The starting design is an 86-residue minibinder against phosphonoacetate hydrolase from Cetobacterium, resting its third and fourth helices on a mostly helical patch of the enzyme.

Target: MSTKKYKEKLSRVGEFGKDLARRSKSKCELCGASKVKLVIYELPPIPKEPDFNNCIFICEECLNKLNNLNKIKENDLRFLENSIWSETPIIKATSISLLTIIKNKFPWAEDVLYNGYVEKQDLENSEKIIF

Starting design: QLERLLRQSKNPDIRRRIRRLIRRANQSRRLSRIVRRHFFARLEKILSSGDSEEERERRIKKQERILDALIRKADERYERRQRRRQ

Predicted starting complex, target first:
Amino acid sequence: MSTKKYKEKLSRVGEFGKDLARRSKSKCELCGASKVKLVIYELPPIPKEPDFNNCIFICEECLNKLNNLNKIKENDLRFLENSIWSETPIIKATSISLLTIIKNKFPWAEDVLYNGYVEKQDLENSEKIIF
Amino acid sequence: QLERLLRQSKNPDIRRRIRRLIRRANQSRRLSRIVRRHFFARLEKILSSGDSEEERERRIKKQERILDALIRKADERYERRQRRRQ
């Protein structure tokens, strides 16, 4: 991909910002933080064409955690107890995917997954995300 | 706020069904506080929505199935933990 084509793709993703702010009610879609800077995070694998439904709107603290999952401490992702209940399908799927990754290290994550209301479609959506 | 929304509902069948759901959720000893809170929040959204009475009834029926599943899962988790201690 050329540098010009890559910059055009980033600009197109950036155009989602207004709609993502509306969807999230200007709060981090993972931890719920308000009155903080929010950034667009594209869930891996990143599609060739920008996809609004593959983007989440999150604070920089959550961004750092997603970029450093191997360094996650026991309580860093406790907000997943709430975000697994999100009515936004991609946020629910992201929450299930993250809990699935960490459940072998942190027993509370297995409990959240088991006690959550996870339907078949939610599970299928979560399996498309490969951190 | 859920009780206030219930009193404002003019459909006695919907009021009765939601009160039963609240009672069942509160009587389940193994249902976690977080799960119960989210379940009640969904009931509030149903009561405060602009849905038709028919749509509201369909959503309440779904919540009945959801609560059954949530209670069953909570009980299964408890029983599994008891077996591991033996």

The binder's helix 3 meets target E81, N82, W85 and E87. Helix 4 also reaches W85 and runs along target D111, Y114 and Y117. Every structure here is a model, and every effect on binding is predicted rather than measured.

## Candidate 1

Q: Binder A74 grazes target N115, while R77 packs against target Y114 and D111, forming a salt bridge with the latter. What follows from A to S at position 74 and R to G at position 77, both in helix 4?

A: Predicted binding is about unchanged. S74 still grazes N115, and G77 only brushes Y114. The lost salt bridge appears dispensable here. The starting design remains the current lead.

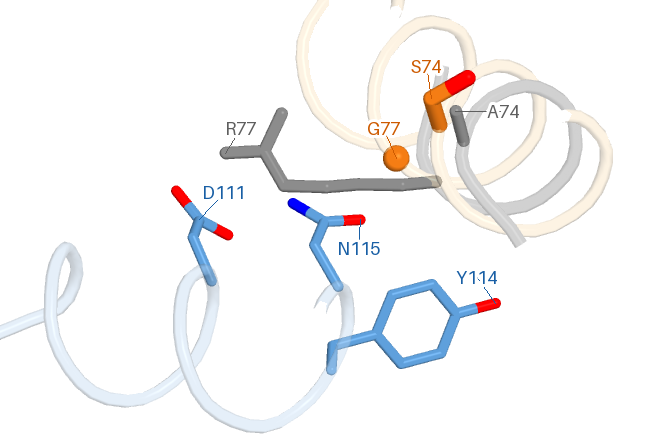
R to G at position 77 and A to S at position 74 near target D111, Y114 and N115, with old side chains gray, new ones orange and target residues blue. Throughout, dashed lines are the polar contacts of just the one model drawn; only those that persist from model to model count as bonds in the text.

## Candidate 2

Q: In helix 4, binder K73 lies against target Y114. What does K to F at position 73 do?

A: The predicted effect is neutral, and the edit is dropped. F73 also leans on Y114, perhaps supplying much the same nonpolar contact as lysine's carbon chain.

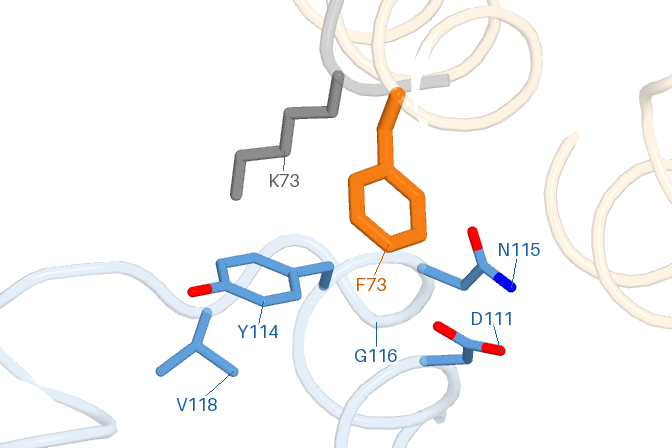
K to F at position 73, with target D111, Y114 and N115.

## Candidate 3

Q: Binder R42, in helix 3, hydrogen-bonds to the backbone of target W85 and sits near the similarly charged target K92. How does R to Y at position 42 fare alongside K to S at position 73, which touches target Y114?

A: This candidate is a poorer predicted binder. It cannot be placed reliably on the target, so its contacts offer no explanation, and neither edit can be singled out.

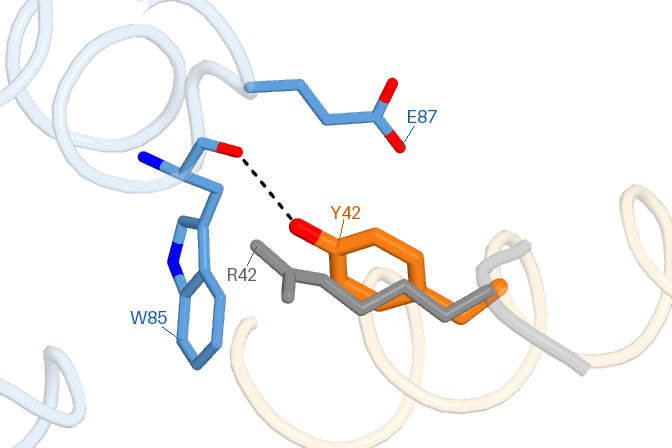
R to Y at position 42, with target W85 and E87.

## Candidate 4

Q: Binder I66, in helix 4, rests on Y117 in a target loop. What comes of I to M at position 66?

A: The edit is predicted to boost binding greatly, and this becomes the current lead. M66 still contacts Y117. Methionine is longer and more flexible than branched isoleucine, so it may fit the ring better.

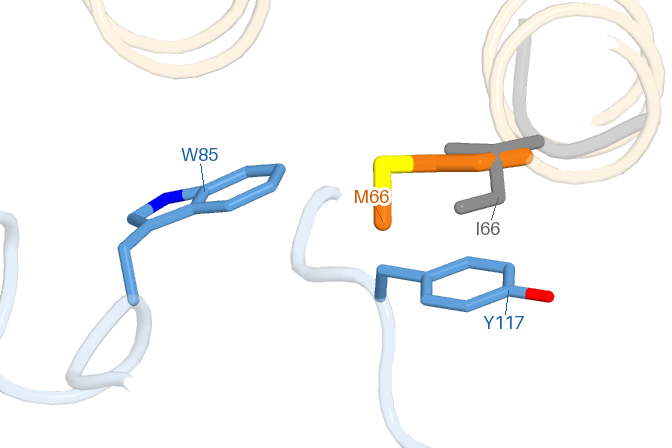
I to M at position 66, with target W85 and Y117.

## Candidate 5

Q: Binder M66 touches target Y117, while R77 pairs with target D111 and lies against Y114. What about M to A at position 66 with R to Y at position 77?

A: The predicted effect is strongly negative, and no dependable bound arrangement emerges. Alanine could give up packing against Y117, and tyrosine could crowd its neighbors, but their effects cannot be separated.

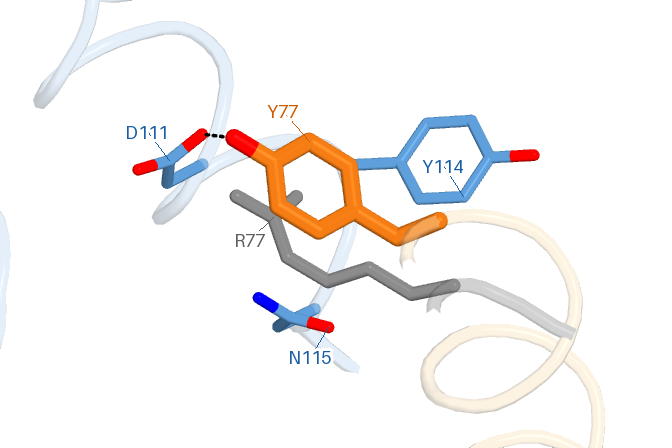
R to Y at position 77, with target D111, Y114 and N115.

## Candidate 6

Q: Binder A69, a helical turn from M66, also contacts target Y117. How does A to V at position 69 fare?

A: The result is a better predicted binder and takes over as the current lead. V69 keeps the Y117 contact, and its extra methyl groups probably fill space beside the ring.

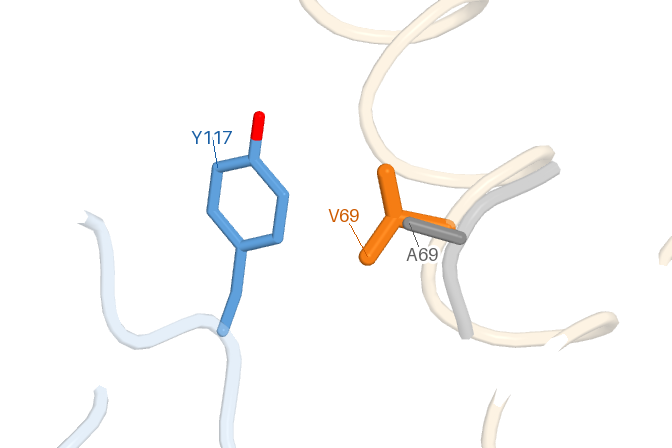
A to V at position 69, with target Y117.

## Candidate 7

Q: Binder R37, in helix 3, hydrogen-bonds to target N82, and R77 now rests only on target Y114. What happens with R to K at position 37 and R to Q at position 77?

A: The predicted effect is positive, so both edits enter the current lead. Q77 keeps the Y114 contact and hydrogen-bonds to target D111 and N115. K37 just skims N82, and binder R42 stops packing against target E87. Glutamine's amide, both a donor and an acceptor, plausibly suits this polar spot, though neither edit is tested alone.

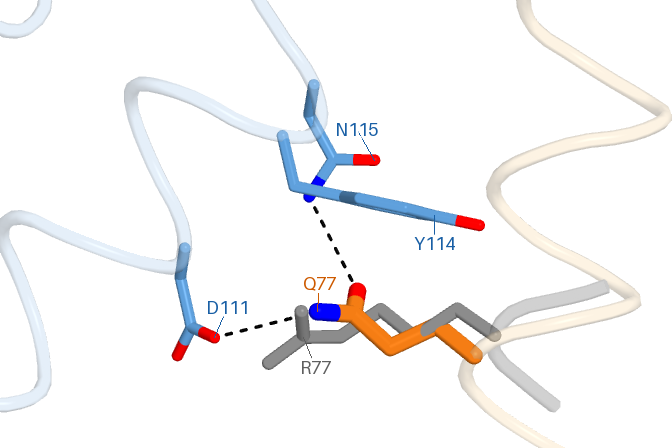
R to Q at position 77, with target D111, Y114 and N115.

## Candidate 8

Q: Binder K45, in helix 3, forms a salt bridge with target E87. What does K to N at position 45 bring?

A: Predicted binding holds about level, and K45 stays. The shorter, neutral N45 hardly reaches E87, but binder R42 regains its packing there, which may compensate.

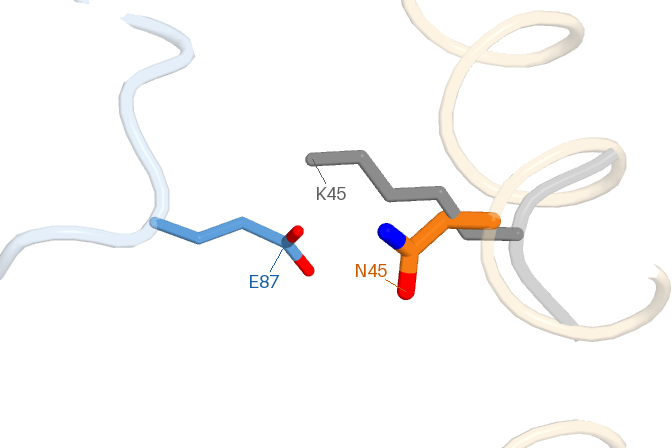
K to N at position 45, with target E87.

## Candidate 9

Q: Binder E76, in helix 4, hydrogen-bonds to target Y114. What follows from reversing the charge, E to R at position 76?

A: Little change in binding is predicted, so E76 remains. R76 only grazes Y114, while binder K73 gains a backbone hydrogen bond with that tyrosine. One bond may stand in for the other.

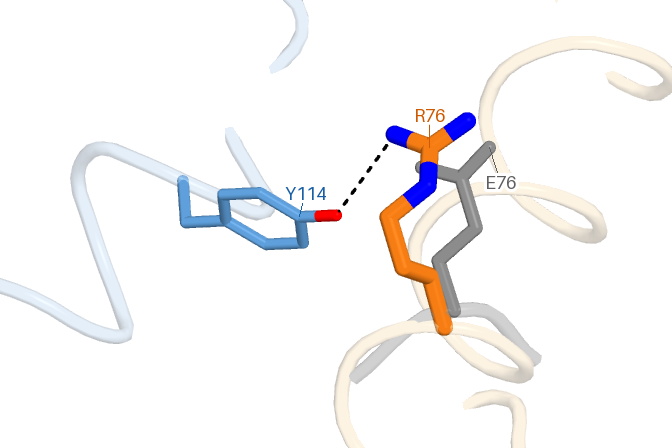
E to R at position 76, with target Y114.

## Candidate 10

Q: Binder V69 sits against target Y117. What is the effect of V to M at position 69?

A: The edit is predicted to diminish binding, although M69 still touches Y117. Since valine outdoes both alanine and methionine, this spot seems to suit a compact side chain of intermediate size.

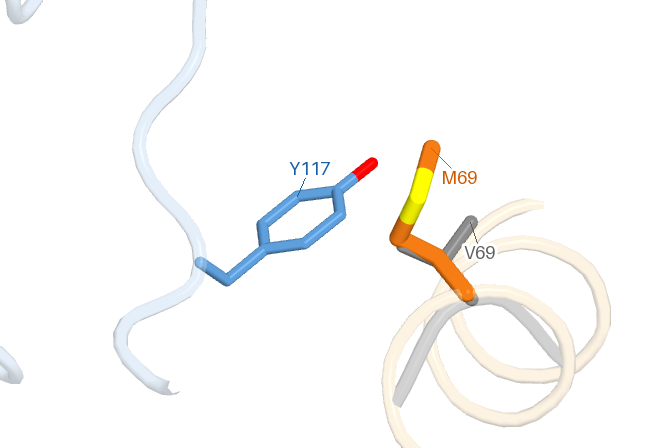
V to M at position 69, with target Y117.

## Candidate 11

Q: Binder K73 still lies along target Y114. How does K to Y at position 73 turn out?

A: This is a poorer predicted binder. Y73 keeps the Y114 contact, so the contacts leave the decline unexplained. Phenylalanine is neutral in the starting design; the difference could lie in tyrosine's hydroxyl or in the edits adopted since.

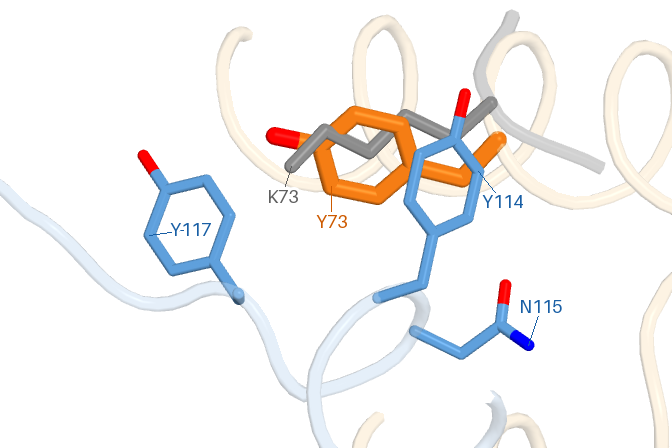
K to Y at position 73, with target Y114, N115 and Y117.

## Candidate 12

Q: Binder I34, in helix 3, presses against target E81. What comes of I to W at position 34?

A: The candidate is a much poorer predicted binder. W34 still contacts E81, but its bulky ring system may fit badly beside this charged residue.

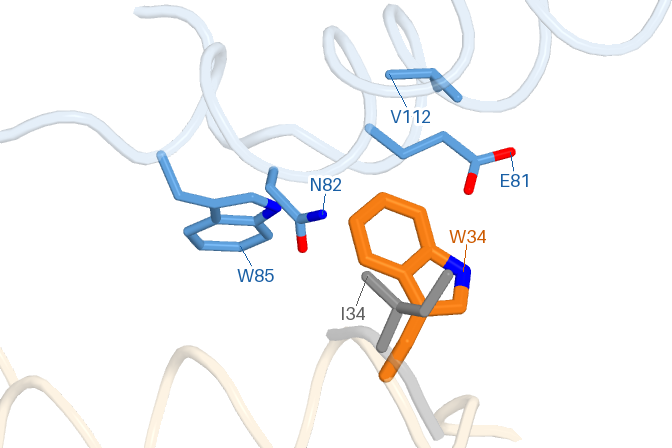
I to W at position 34, with target E81, N82, W85 and V112.

## Candidate 13

Q: Binder H38, in helix 3, hydrogen-bonds to target N82 and packs against N82 and W85; binder Q63, in helix 4, has no lasting contact. What about H to N at position 38 with Q to F at position 63?

A: The predicted effect is negative. N38 retains the hydrogen bond and W85 contact but loses packing against N82, and F63 finds no steady partner. Elsewhere, binder R59 gains a salt bridge to target E87, M66 reaches target W85, and L70 leaves target Y117. Losing histidine's ring may matter, but this pair cannot establish that.

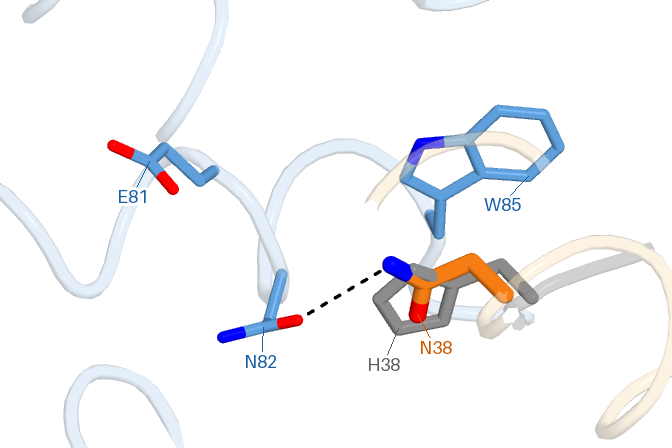
H to N at position 38, with target E81, N82 and W85.

## Candidate 14

Q: Binder R58, in helix 4, makes no consistent target contact. What does R to K at position 58 do?

A: The predicted effect is neutral, and the edit is set aside. K58 likewise has no steady partner and keeps the positive charge, so the target probably sees little difference.

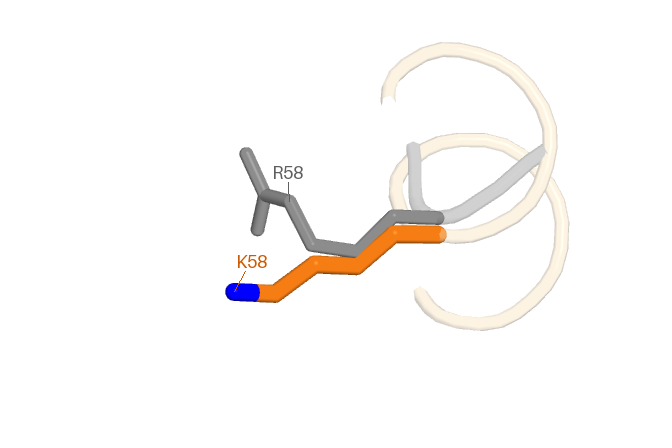
R to K at position 58, with no target residue near enough to draw.

## Candidate 15

Q: Binder L70, in helix 4, touches both target W85 and Y117. How does L to V at position 70 fare?

A: Predicted binding is much the same, and L70 stays. The shorter V70 packs only against Y117, suggesting that this position's W85 contact can be spared.

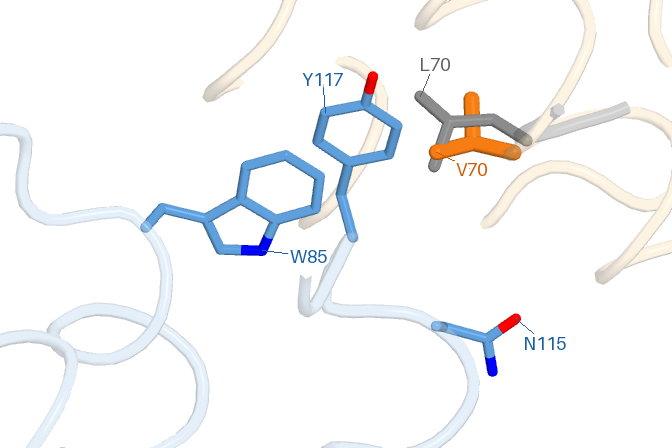
L to V at position 70, with target W85, N115 and Y117.

## Candidate 16

Q: Binder R42 hydrogen-bonds to the backbone of target W85 and now forms a salt bridge with target E87. What does R to Y at position 42 do alone?

A: It yields a comparable predicted binder and is not adopted. Y42 keeps the backbone bond and trades the salt bridge for packing against W85 and E87. This casts suspicion on the serine at position 73 in candidate 3, although the surrounding design differs.

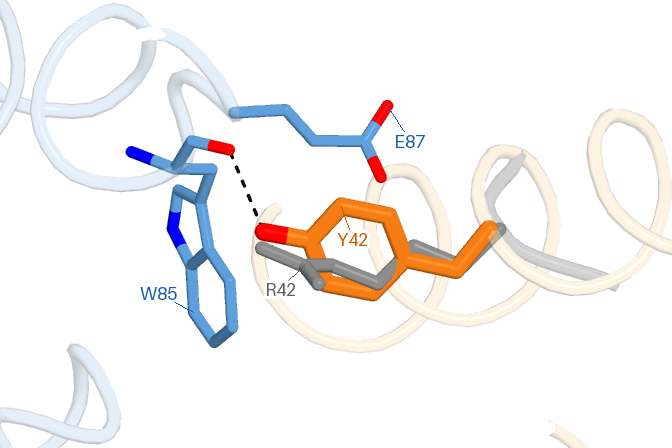
R to Y at position 42, with target W85 and E87.

## Candidate 17

Q: Binder H38 engages target N82 and W85, and L70 spans target W85 and Y117. What happens when H to N at position 38 joins L to V at position 70?

A: The pair is predicted to diminish binding. N38 again keeps its hydrogen bond and W85 contact without packing against N82, while V70 merely brushes target W85, N115 and Y117. Binder R59 and K62 gain salt bridges to target E87 and E119, respectively, and binder M66 reaches W85. Since V70 alone is neutral, losing histidine is the likely cause, by itself or in combination.

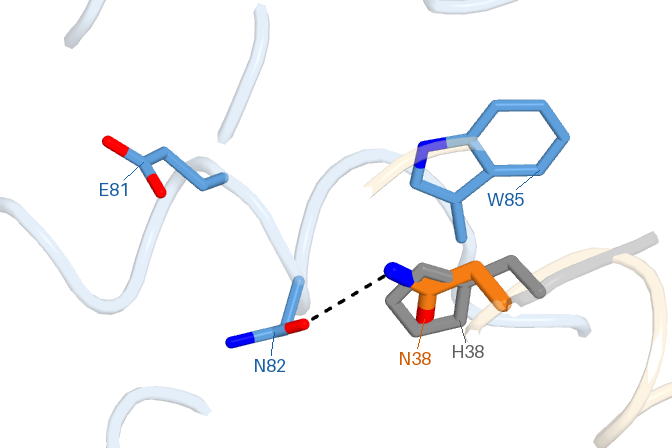
H to N at position 38, with target E81, N82 and W85.

## Candidate 18

Q: Binder K37 only skims target N82. What follows from K to Y at position 37?

A: Predicted binding scarcely moves, and K37 remains. Y37 makes no sustained target contact, suggesting that this position is peripheral.

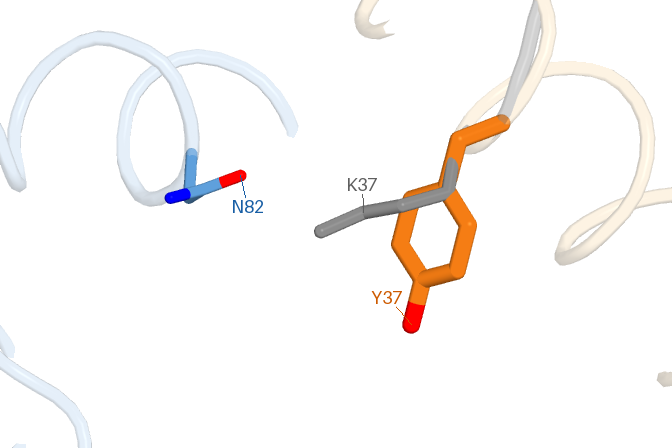
K to Y at position 37, with target N82.

## Candidate 19

Q: Neither binder A41, in helix 3, nor binder R84, in helix 4, steadily touches the target. What about A to G at position 41 with R to A at position 84?

A: The predicted effect is neutral, and the current lead stands. Neither replacement gains a lasting contact, which probably explains the indifference.

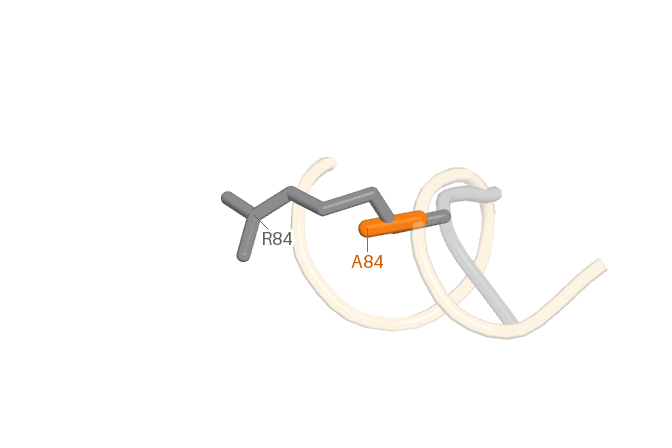
R to A at position 84, with no target residue near enough to draw.

## The final design

The best design is candidate 7, a far better predicted binder than the start, with a confidently modeled interface. It carries R to K at position 37, I to M at position 66, A to V at position 69 and R to Q at position 77.

Final design: QLERLLRQSKNPDIRRRIRRLIRRANQSRRLSRIVRKHFFARLEKILSSGDSEEERERRIKKQERMLDVLIRKADEQYERRQRRRQ

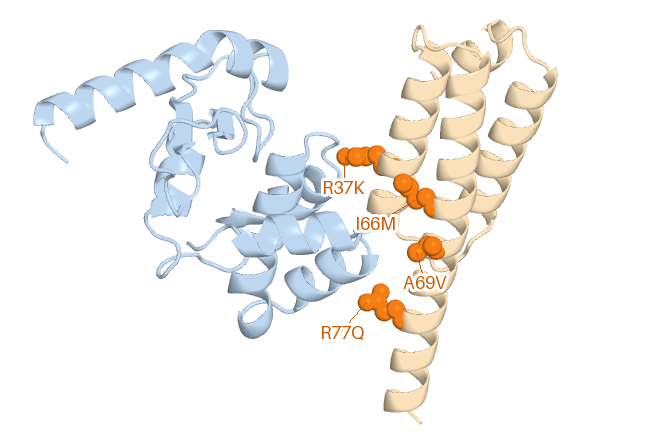
The whole final complex, with the target pale blue, the binder pale orange and side chains that differ from the start as orange spheres.

The predictions favor well-fitted nonpolar side chains around target Y117: flexible methionine at binder position 66, compact valine at 69, and leucine or valine at 70. On helix 3, they favor isoleucine at 34 against target E81 and, judging from paired edits, histidine at 38 against target N82 and W85. Binder V35 also contacts W85 but is never varied.

Around target Y114, the favored design keeps lysine at 73 and has glutamine at 77, hydrogen-bonding to target D111 and N115, while binder R81 forms a salt bridge with D111. Individual charges at binder positions 42, 45 and 76 appear replaceable. The predictions argue against tryptophan at 34, methionine at 69 and tyrosine at 73, and, less directly, against asparagine at 38, serine at 73, and alanine at 66 combined with tyrosine at 77.